The site on the C-deglycosylation enzyme beta subunit from Eubacteriales mixes aromatic rings with charged side chains, mostly basic, across a helix and several loops. A binder has to cover the rings while leaving the charges either paired or in water. Every structure and binding outcome here comes from computational prediction, not measurement.

Target sequence: MDFQAYNKIFVCKENIQNVKVEGTVIGYEFKIKYPSYRGTFLSCIEELRFKMDGEEIAKDDIYFCLNNKQFLLDELPECFKEYWFVREKATVRVMKAGGIESGEHELNAFMKHRIPYTGYFGQYLVLDSDVTDRLTAE

Starting antibody Fv: VH: EVQLVQSGAEVKKPGASVKVSCKASGYIDEEDLMHWVRQAPGQGLEWIGGILPVIDESVYRRKFQGRVTMTADTSTSTVYMELSSLRSEDTAVYYCAREEDNSGLDVWGQGTLVTVSS VL: DVQVTQSPSSLSASVGDRVTITCRSSQSLLFGIGKNYLSWYLHKPGKAPQLLIYEASTRASGVPDRFSGSGSGTDFTLTISSLQPEDFATYYCMQNLMLSLTFGQGTKVEIK

This is the structural model for those sequences.
Amino acid sequence: MDFQAYNKIFVCKENIQNVKVEGTVIGYEFKIKYPSYRGTFLSCIEELRFKMDGEEIAKDDIYFCLNNKQFLLDELPECFKEYWFVREKATVRVMKAGGIESGEHELNAFMKHRIPYTGYFGQYLVLDSDVTDRLTAE
Amino acid sequence: EVQLVQSGAEVKKPGASVKVSCKASGYIDEEDLMHWVRQAPGQGLEWIGGILPVIDESVYRRKFQGRVTMTADTSTSTVYMELSSLRSEDTAVYYCAREEDNSGLDVWGQGTLVTVSS
Amino acid sequence: DVQVTQSPSSLSASVGDRVTITCRSSQSLLFGIGKNYLSWYLHKPGKAPQLLIYEASTRASGVPDRFSGSGSGTDFTLTISSLQPEDFATYYCMQNLMLSLTFGQGTKVEIK
Repeated sequence: MDFQAYNKIFVCKENIQNVKVEGTVIGYEFKIKYPSYRGTFLSCIEELRFKMDGEEIAKDDIYFCLNNKQFLLDELPECFKEYWFVREKATVRVMKAGGIESGEHELNAFMKHRIPYTGYFGQYLVLDSDVTDRLTAE
Repeated sequence: EVQLVQSGAEVKKPGASVKVSCKASGYIDEEDLMHWVRQAPGQGLEWIGGILPVIDESVYRRKFQGRVTMTADTSTSTVYMELSSLRSEDTAVYYCAREEDNSGLDVWGQGTLVTVSS
Repeated sequence: DVQVTQSPSSLSASVGDRVTITCRSSQSLLFGIGKNYLSWYLHKPGKAPQLLIYEASTRASGVPDRFSGSGSGTDFTLTISSLQPEDFATYYCMQNLMLSLTFGQGTKVEIK
């Protein structure tokens, strides 16, 4: 099995959407799936980083949203009871005043993650999933 | 309602190859795993391998590695299993089955008898 | 590979009897949020296998309530509370925690 093939499902193809609260656009969001054949606990995500149009998004501006909960990226290592099912879409919400302009954008998504059940019993595999996709805003 | 319909019975000589098809009627999510399982006469069920069509990747039981190839044609909702270098002990009924969301093998094809005889 | 072993290999029972089949895994099948990756199947000669129970204890759609599954971790049980004539079959457990699926060797239930 080539586990890098799961990179094909990492970034979901839905349009990027601006996030609006009480008439004000406070940022934008896009969707990702866990890139593996089984789900994971969020604490197995060792790094999660994004670039939009070549510019790294500051981690303090990112909320990882799953199961009607929001997490800062620095909180993920402590989320050993929060499970991300395969096929379940997580929302990545980016705080940015005014959101994102309509049109085509280039998203780079990077995840370093542990995979405990890849045939390496007594050990786990650490993988880097690094994907660049084009998404449309609006 | 999903049904899986397999190709018909095959008779082969040792050393030949066989390719069995499995066509879904109704909707099958390309994120569902599609598995192949066989039963030889007097034996239990034996998993051969599976394919995940969305990423076009397969996993095979170690004993079949190198003799089995699984492919998917998502445009026709069909998966295939090809087993090469056939031996008499490969005589079995071969089943395709769907696994939806970790819930076991919930939909099965009718089975395809493959007979390997000299 | 994860191995699963069934007991007994065969049994004979009468209509109305309570039947119990066990399945033992070489390693725990409990993972994630408390789910056990074990399922049970019924197989009759000339027919495709049928899913009875998944996640150790969840009955598949359309399966009669006389079939129940229990257990967790490494030890699992399929129970038929009142055996019916149509329950003559071979029963299999299967683990689907790993990429490589593994079936038990089967338990043949014969009706007297």

Binder residues carry H: (heavy chain) or L: (light chain), and target residues have no prefix. Numbering is sequential along each chain. The baseline is the best design so far.

## Step 1

H:D32Y + H:S58A + L:L101F alters a starting design too uncertainly placed to assign contacts. Benchmarked against it, the variant ranks higher for predicted binding and becomes the baseline.

H:Tyr32 hydrogen-bonds to and lies against Arg87, H:Ala58 grazes Ala5, and L:Phe101 meets Tyr37. Aromatic packing may help, but no swap can be credited individually.

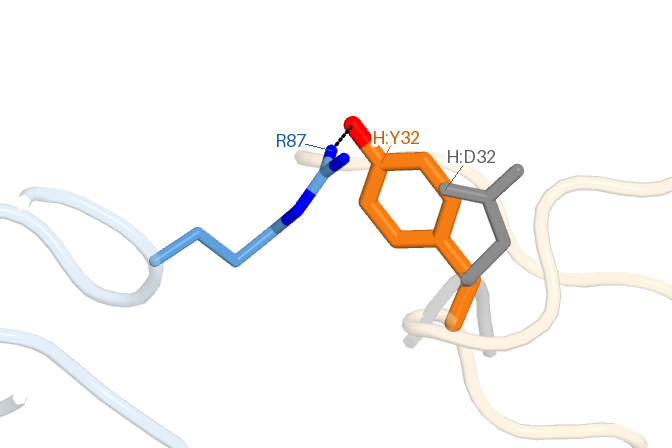
H:D32Y beside Arg87, with the old side chain gray, the new one orange and the target blue. Throughout, dashed lines are the polar contacts of just the one model drawn; the text counts only contacts that most of the models share.

## Step 2

L:L99I reshapes a CDR-L3 leucine resting on Met1 and Tyr37. It leaves the predicted hold looser than the baseline's and is dropped.

No reliable pose emerges. Branching nearer the backbone may spoil the fit against Tyr37.

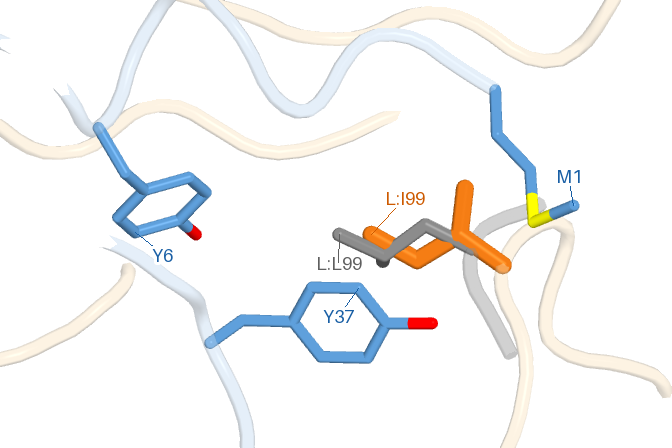
L:L99I with Met1, Tyr6 and Tyr37.

## Step 3

The change is H:E99D, shortening a CDR-H3 glutamate that touches and hydrogen-bonds to Tyr37. The modelled hold is neither tighter nor looser, so the baseline stays.

H:Asp99 makes no lasting contact, but H:Glu57 gains packing with Ala5 and L:Phe31 with Arg38, possibly compensating.

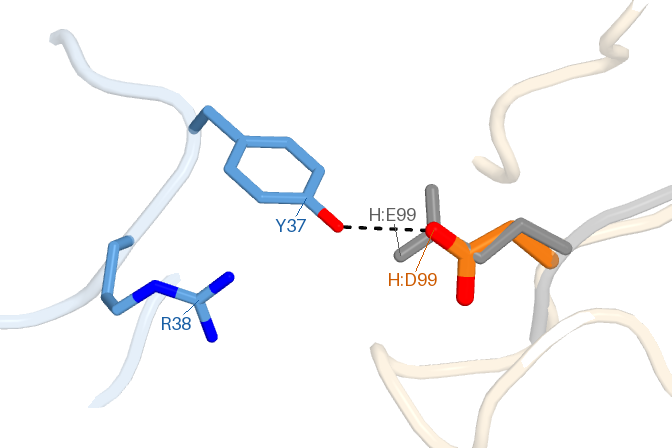
H:E99D with Tyr37 and Arg38.

## Step 4

H:Y32Q replaces the CDR-H1 tyrosine that lies against Arg87 and hydrogen-bonds to it. With this swap, predicted affinity stays where it was, and the tyrosine is kept.

H:Gln32 retains only the packing. The H:Glu31 salt bridge to Arg87 and the L:Gln27 hydrogen bond to Tyr117's backbone disappear, while H:Asp101 pairs with Arg87. That arginine seems to accept alternative partners.

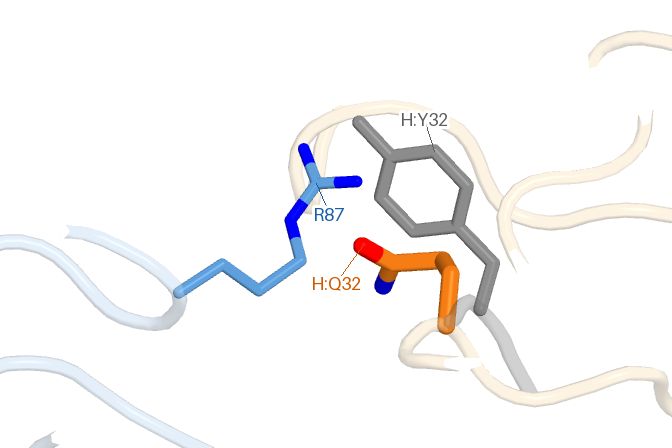
H:Y32Q beside Arg87.

## Step 5

H:E31G + H:I55E replaces a glutamate salt-bridged to Lys33 and Arg87, and a CDR-H2 isoleucine against Lys8 and Ile9. The variant underperforms the baseline in predicted binding and is set aside.

Its placement is uncertain. Lost charge pairing, a more flexible loop or a carboxylate beside nonpolar Ile9 could each contribute.

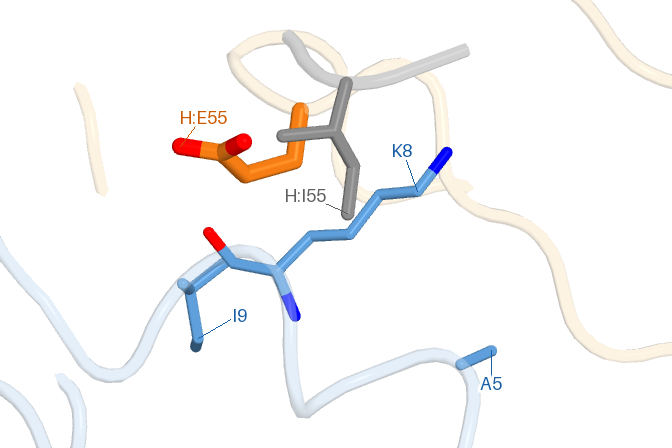
H:I55E with Ala5, Lys8 and Ile9.

## Step 6

H:E57Y replaces a CDR-H2 glutamate that lies along Lys8 and pairs with its charge. Once it is in the sequence, expected affinity is lower, so the glutamate stays.

The variant has no dependable pose. A bulky, neutral ring probably cannot substitute for the salt bridge.

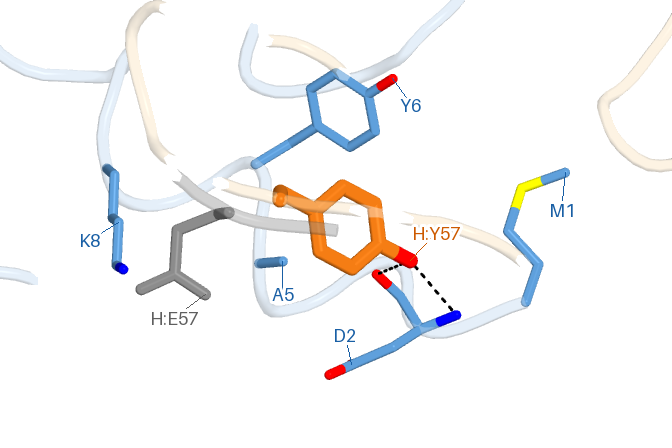
H:E57Y with Met1, Asp2, Ala5, Tyr6 and Lys8.

## Step 7

H:I55M + L:S100T changes the isoleucine against Lys8 and Ile9, and a serine that just brushes Met1. Benchmarked against the baseline, the variant ranks far lower for predicted binding and is dropped.

New contacts cannot be assigned. The longer methionine may fit the helix poorly, though the threonine could also be responsible.

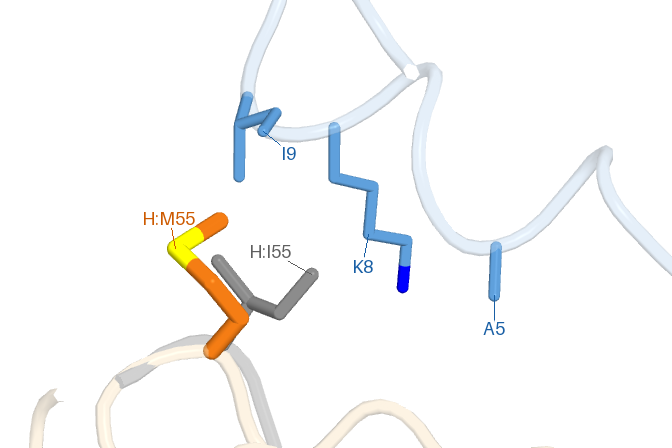
H:I55M laid onto the earlier design's pose, with Ala5, Lys8 and Ile9.

## Step 8

L:L99R puts arginine in place of the leucine on Met1 and Tyr37. It leaves the computed hold far looser, and the baseline stands.

Again the pose is unresolved. Charge probably suits this nonpolar contact badly, and the isoleucine result suggests that shape matters too.

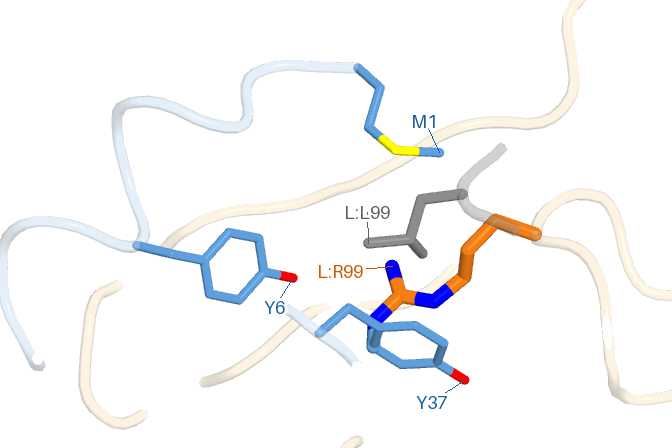
L:L99R with Met1, Tyr6 and Tyr37.

## Step 9

The change is H:I55V, trimming one carbon from the isoleucine against Lys8 and Ile9. The predicted hold is far tighter, making this the baseline.

H:Val55 touches Lys8, and H:Glu57 now also reaches Ala5. A compact nonpolar residue may let CDR-H2 settle against the helix, consistent with the poorer glutamate and methionine variants. The contacts alone do not explain so large a gain.

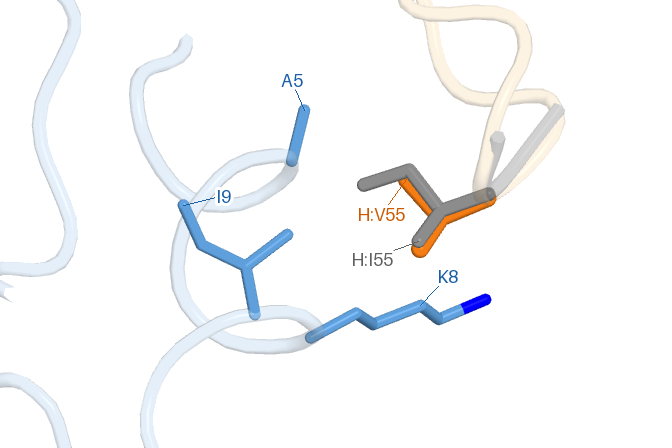
H:I55V with Ala5, Lys8 and Ile9.

## Step 10

H:E99D, now alongside H:Val55, again shortens the glutamate that touches and hydrogen-bonds to Tyr37. With it, computed affinity stays level, and the baseline is unchanged.

H:Asp99 finds no steady partner, suggesting that the glutamate's contacts add little overall.

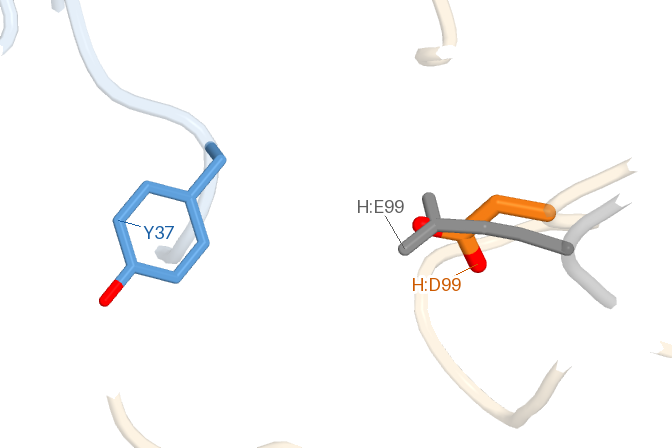
H:E99D beside Tyr37.

## Step 11

H:Y32D + H:E99D changes two residues that touch and hydrogen-bond to Arg87 and Tyr37, respectively. The binder carrying both outperforms the baseline in predicted binding and replaces it.

H:Asp32, the starting residue, forms a salt bridge with Arg87, and H:Asp99 now takes over both Tyr37 contacts. H:Glu31 trades its Arg87 salt bridge for a backbone hydrogen bond, H:Val55 reaches Ile9, and H:Val59 meets Asp2. Since H:E99D alone is neutral, the gain likely comes from H:Asp32, perhaps only in this combination.

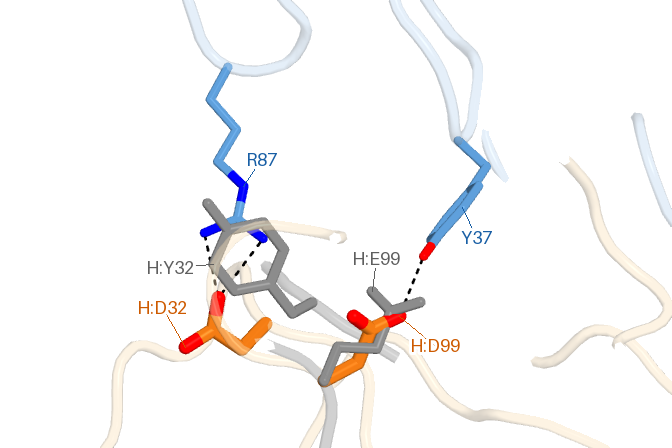
H:Y32D + H:E99D with Tyr37 and Arg87.

## Step 12

H:N102E replaces a CDR-H3 asparagine that rests on Tyr37 and hydrogen-bonds to that residue's backbone, to Arg87 and, through its own backbone, to Arg38. Once the swap is in, predicted affinity is lower, so it is dropped.

H:Glu102 lies against Arg38 in a salt bridge, but the hydrogen bonds vanish and H:Val59 leaves Asp2. One ion pair apparently cannot replace a network linking three target residues.

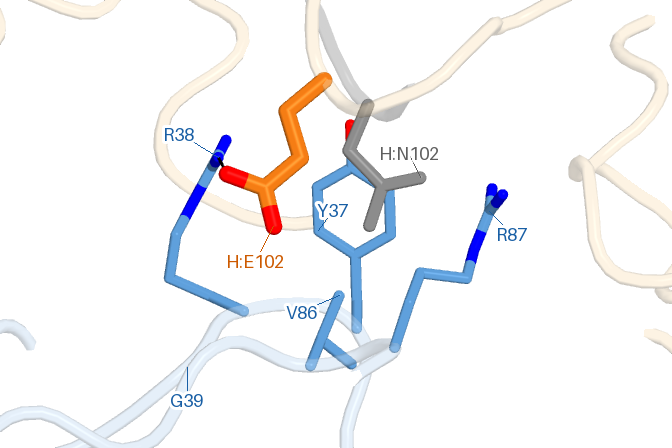
H:N102E with Tyr37, Arg38, Gly39, Val86 and Arg87.

## Step 13

H:L33W + L:N96D changes a leucine on Tyr37 and an asparagine whose backbone hydrogen-bonds to Arg38. Benchmarked against the baseline, the variant ranks lower for modelled binding and is not kept.

H:Trp33 spans Tyr6 and Tyr37, while L:Asp96 keeps the backbone bond and adds an Arg38 salt bridge. However, H:Glu31 loses packing with Arg87, H:Leu52 with Tyr6, and H:Val59 with Asp2. The large indole may displace its neighbours, though its effect is not isolated.

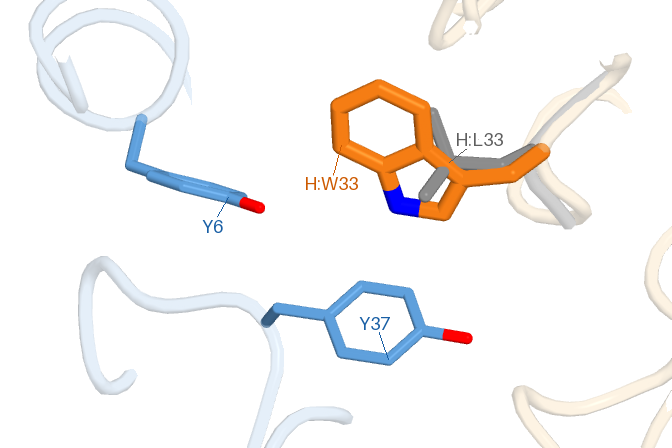
H:L33W with Tyr6 and Tyr37.

## Step 14

H:V59I + L:Y37W + L:N96D changes the valine on Asp2, a CDR-L1 tyrosine against Arg38, and the asparagine backbone-bonded to Arg38. The swaps leave the predicted hold as it was, and the baseline stays.

H:Ile59 touches Ala5 instead, L:Trp37 remains on Arg38, and L:Asp96 again adds its salt bridge, while L:Phe31 loses Arg38. Gains and losses may cancel.

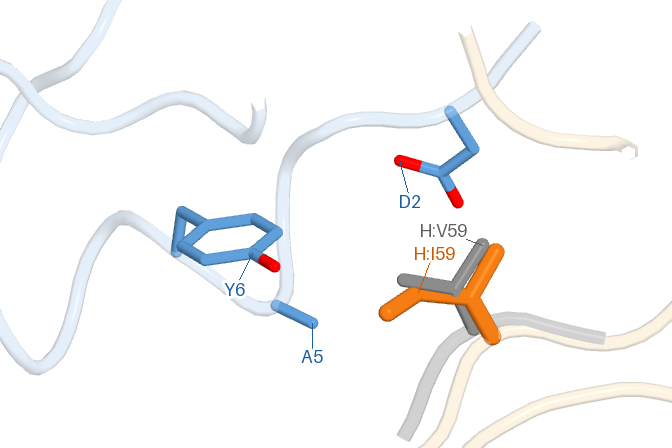
H:V59I with Asp2, Ala5 and Tyr6.

## The resulting design

The step 11 design is best overall, ranking far above the start in predicted binding, with a confidently modelled interface. Its net swaps are H:I55V + H:S58A + H:E99D + L:L101F.

Final sequence: VH: EVQLVQSGAEVKKPGASVKVSCKASGYIDEEDLMHWVRQAPGQGLEWIGGILPVVDEAVYRRKFQGRVTMTADTSTSTVYMELSSLRSEDTAVYYCARDEDNSGLDVWGQGTLVTVSS VL: DVQVTQSPSSLSASVGDRVTITCRSSQSLLFGIGKNYLSWYLHKPGKAPQLLIYEASTRASGVPDRFSGSGSGTDFTLTISSLQPEDFATYYCMQNLMLSFTFGQGTKVEIK

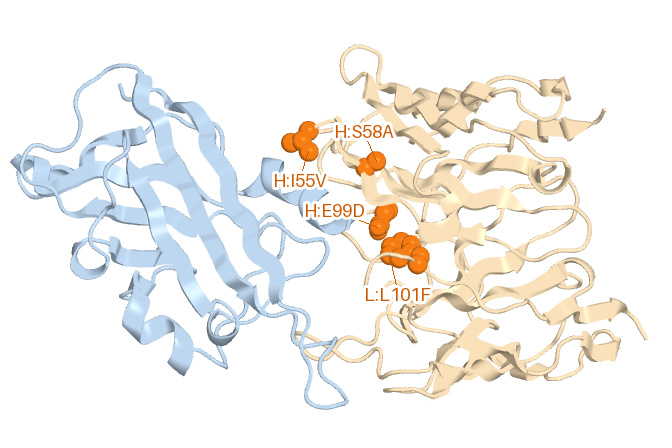
The final complex, with the target pale blue, the binder pale orange and side chains that differ from the start as orange spheres.

## What this target wants

The predictions favor acids facing the basic residues: H:Asp29 and H:Asp32 at Arg87, H:Glu31 at Lys33, and H:Glu57 at Lys8. Against the helix, they prefer a small, nonpolar valine at H:55.

Around Tyr37, the favored design places hydrophobic H:Leu33, L:Leu99 and L:Phe101, with neutral H:Asn102 linking Tyr37, Arg38 and Arg87. Either acid appears tolerable at H:99. L:Phe31, L:Ile33, L:Leu97 and L:Met98 cover the aromatic patch of Phe41, Tyr83, Phe85 and Tyr117, although no step varies them.

The predictions disfavor isoleucine or arginine at L:99, tyrosine at H:57 and glutamate at H:102. Longer or charged residues at H:55, glycine at H:31 and tryptophan at H:33 are also suspect, but only from combined swaps. No variant that adds a salt bridge to Arg38 improves predicted binding, so extra charge pairing seems a poor trade for existing packing and hydrogen bonds.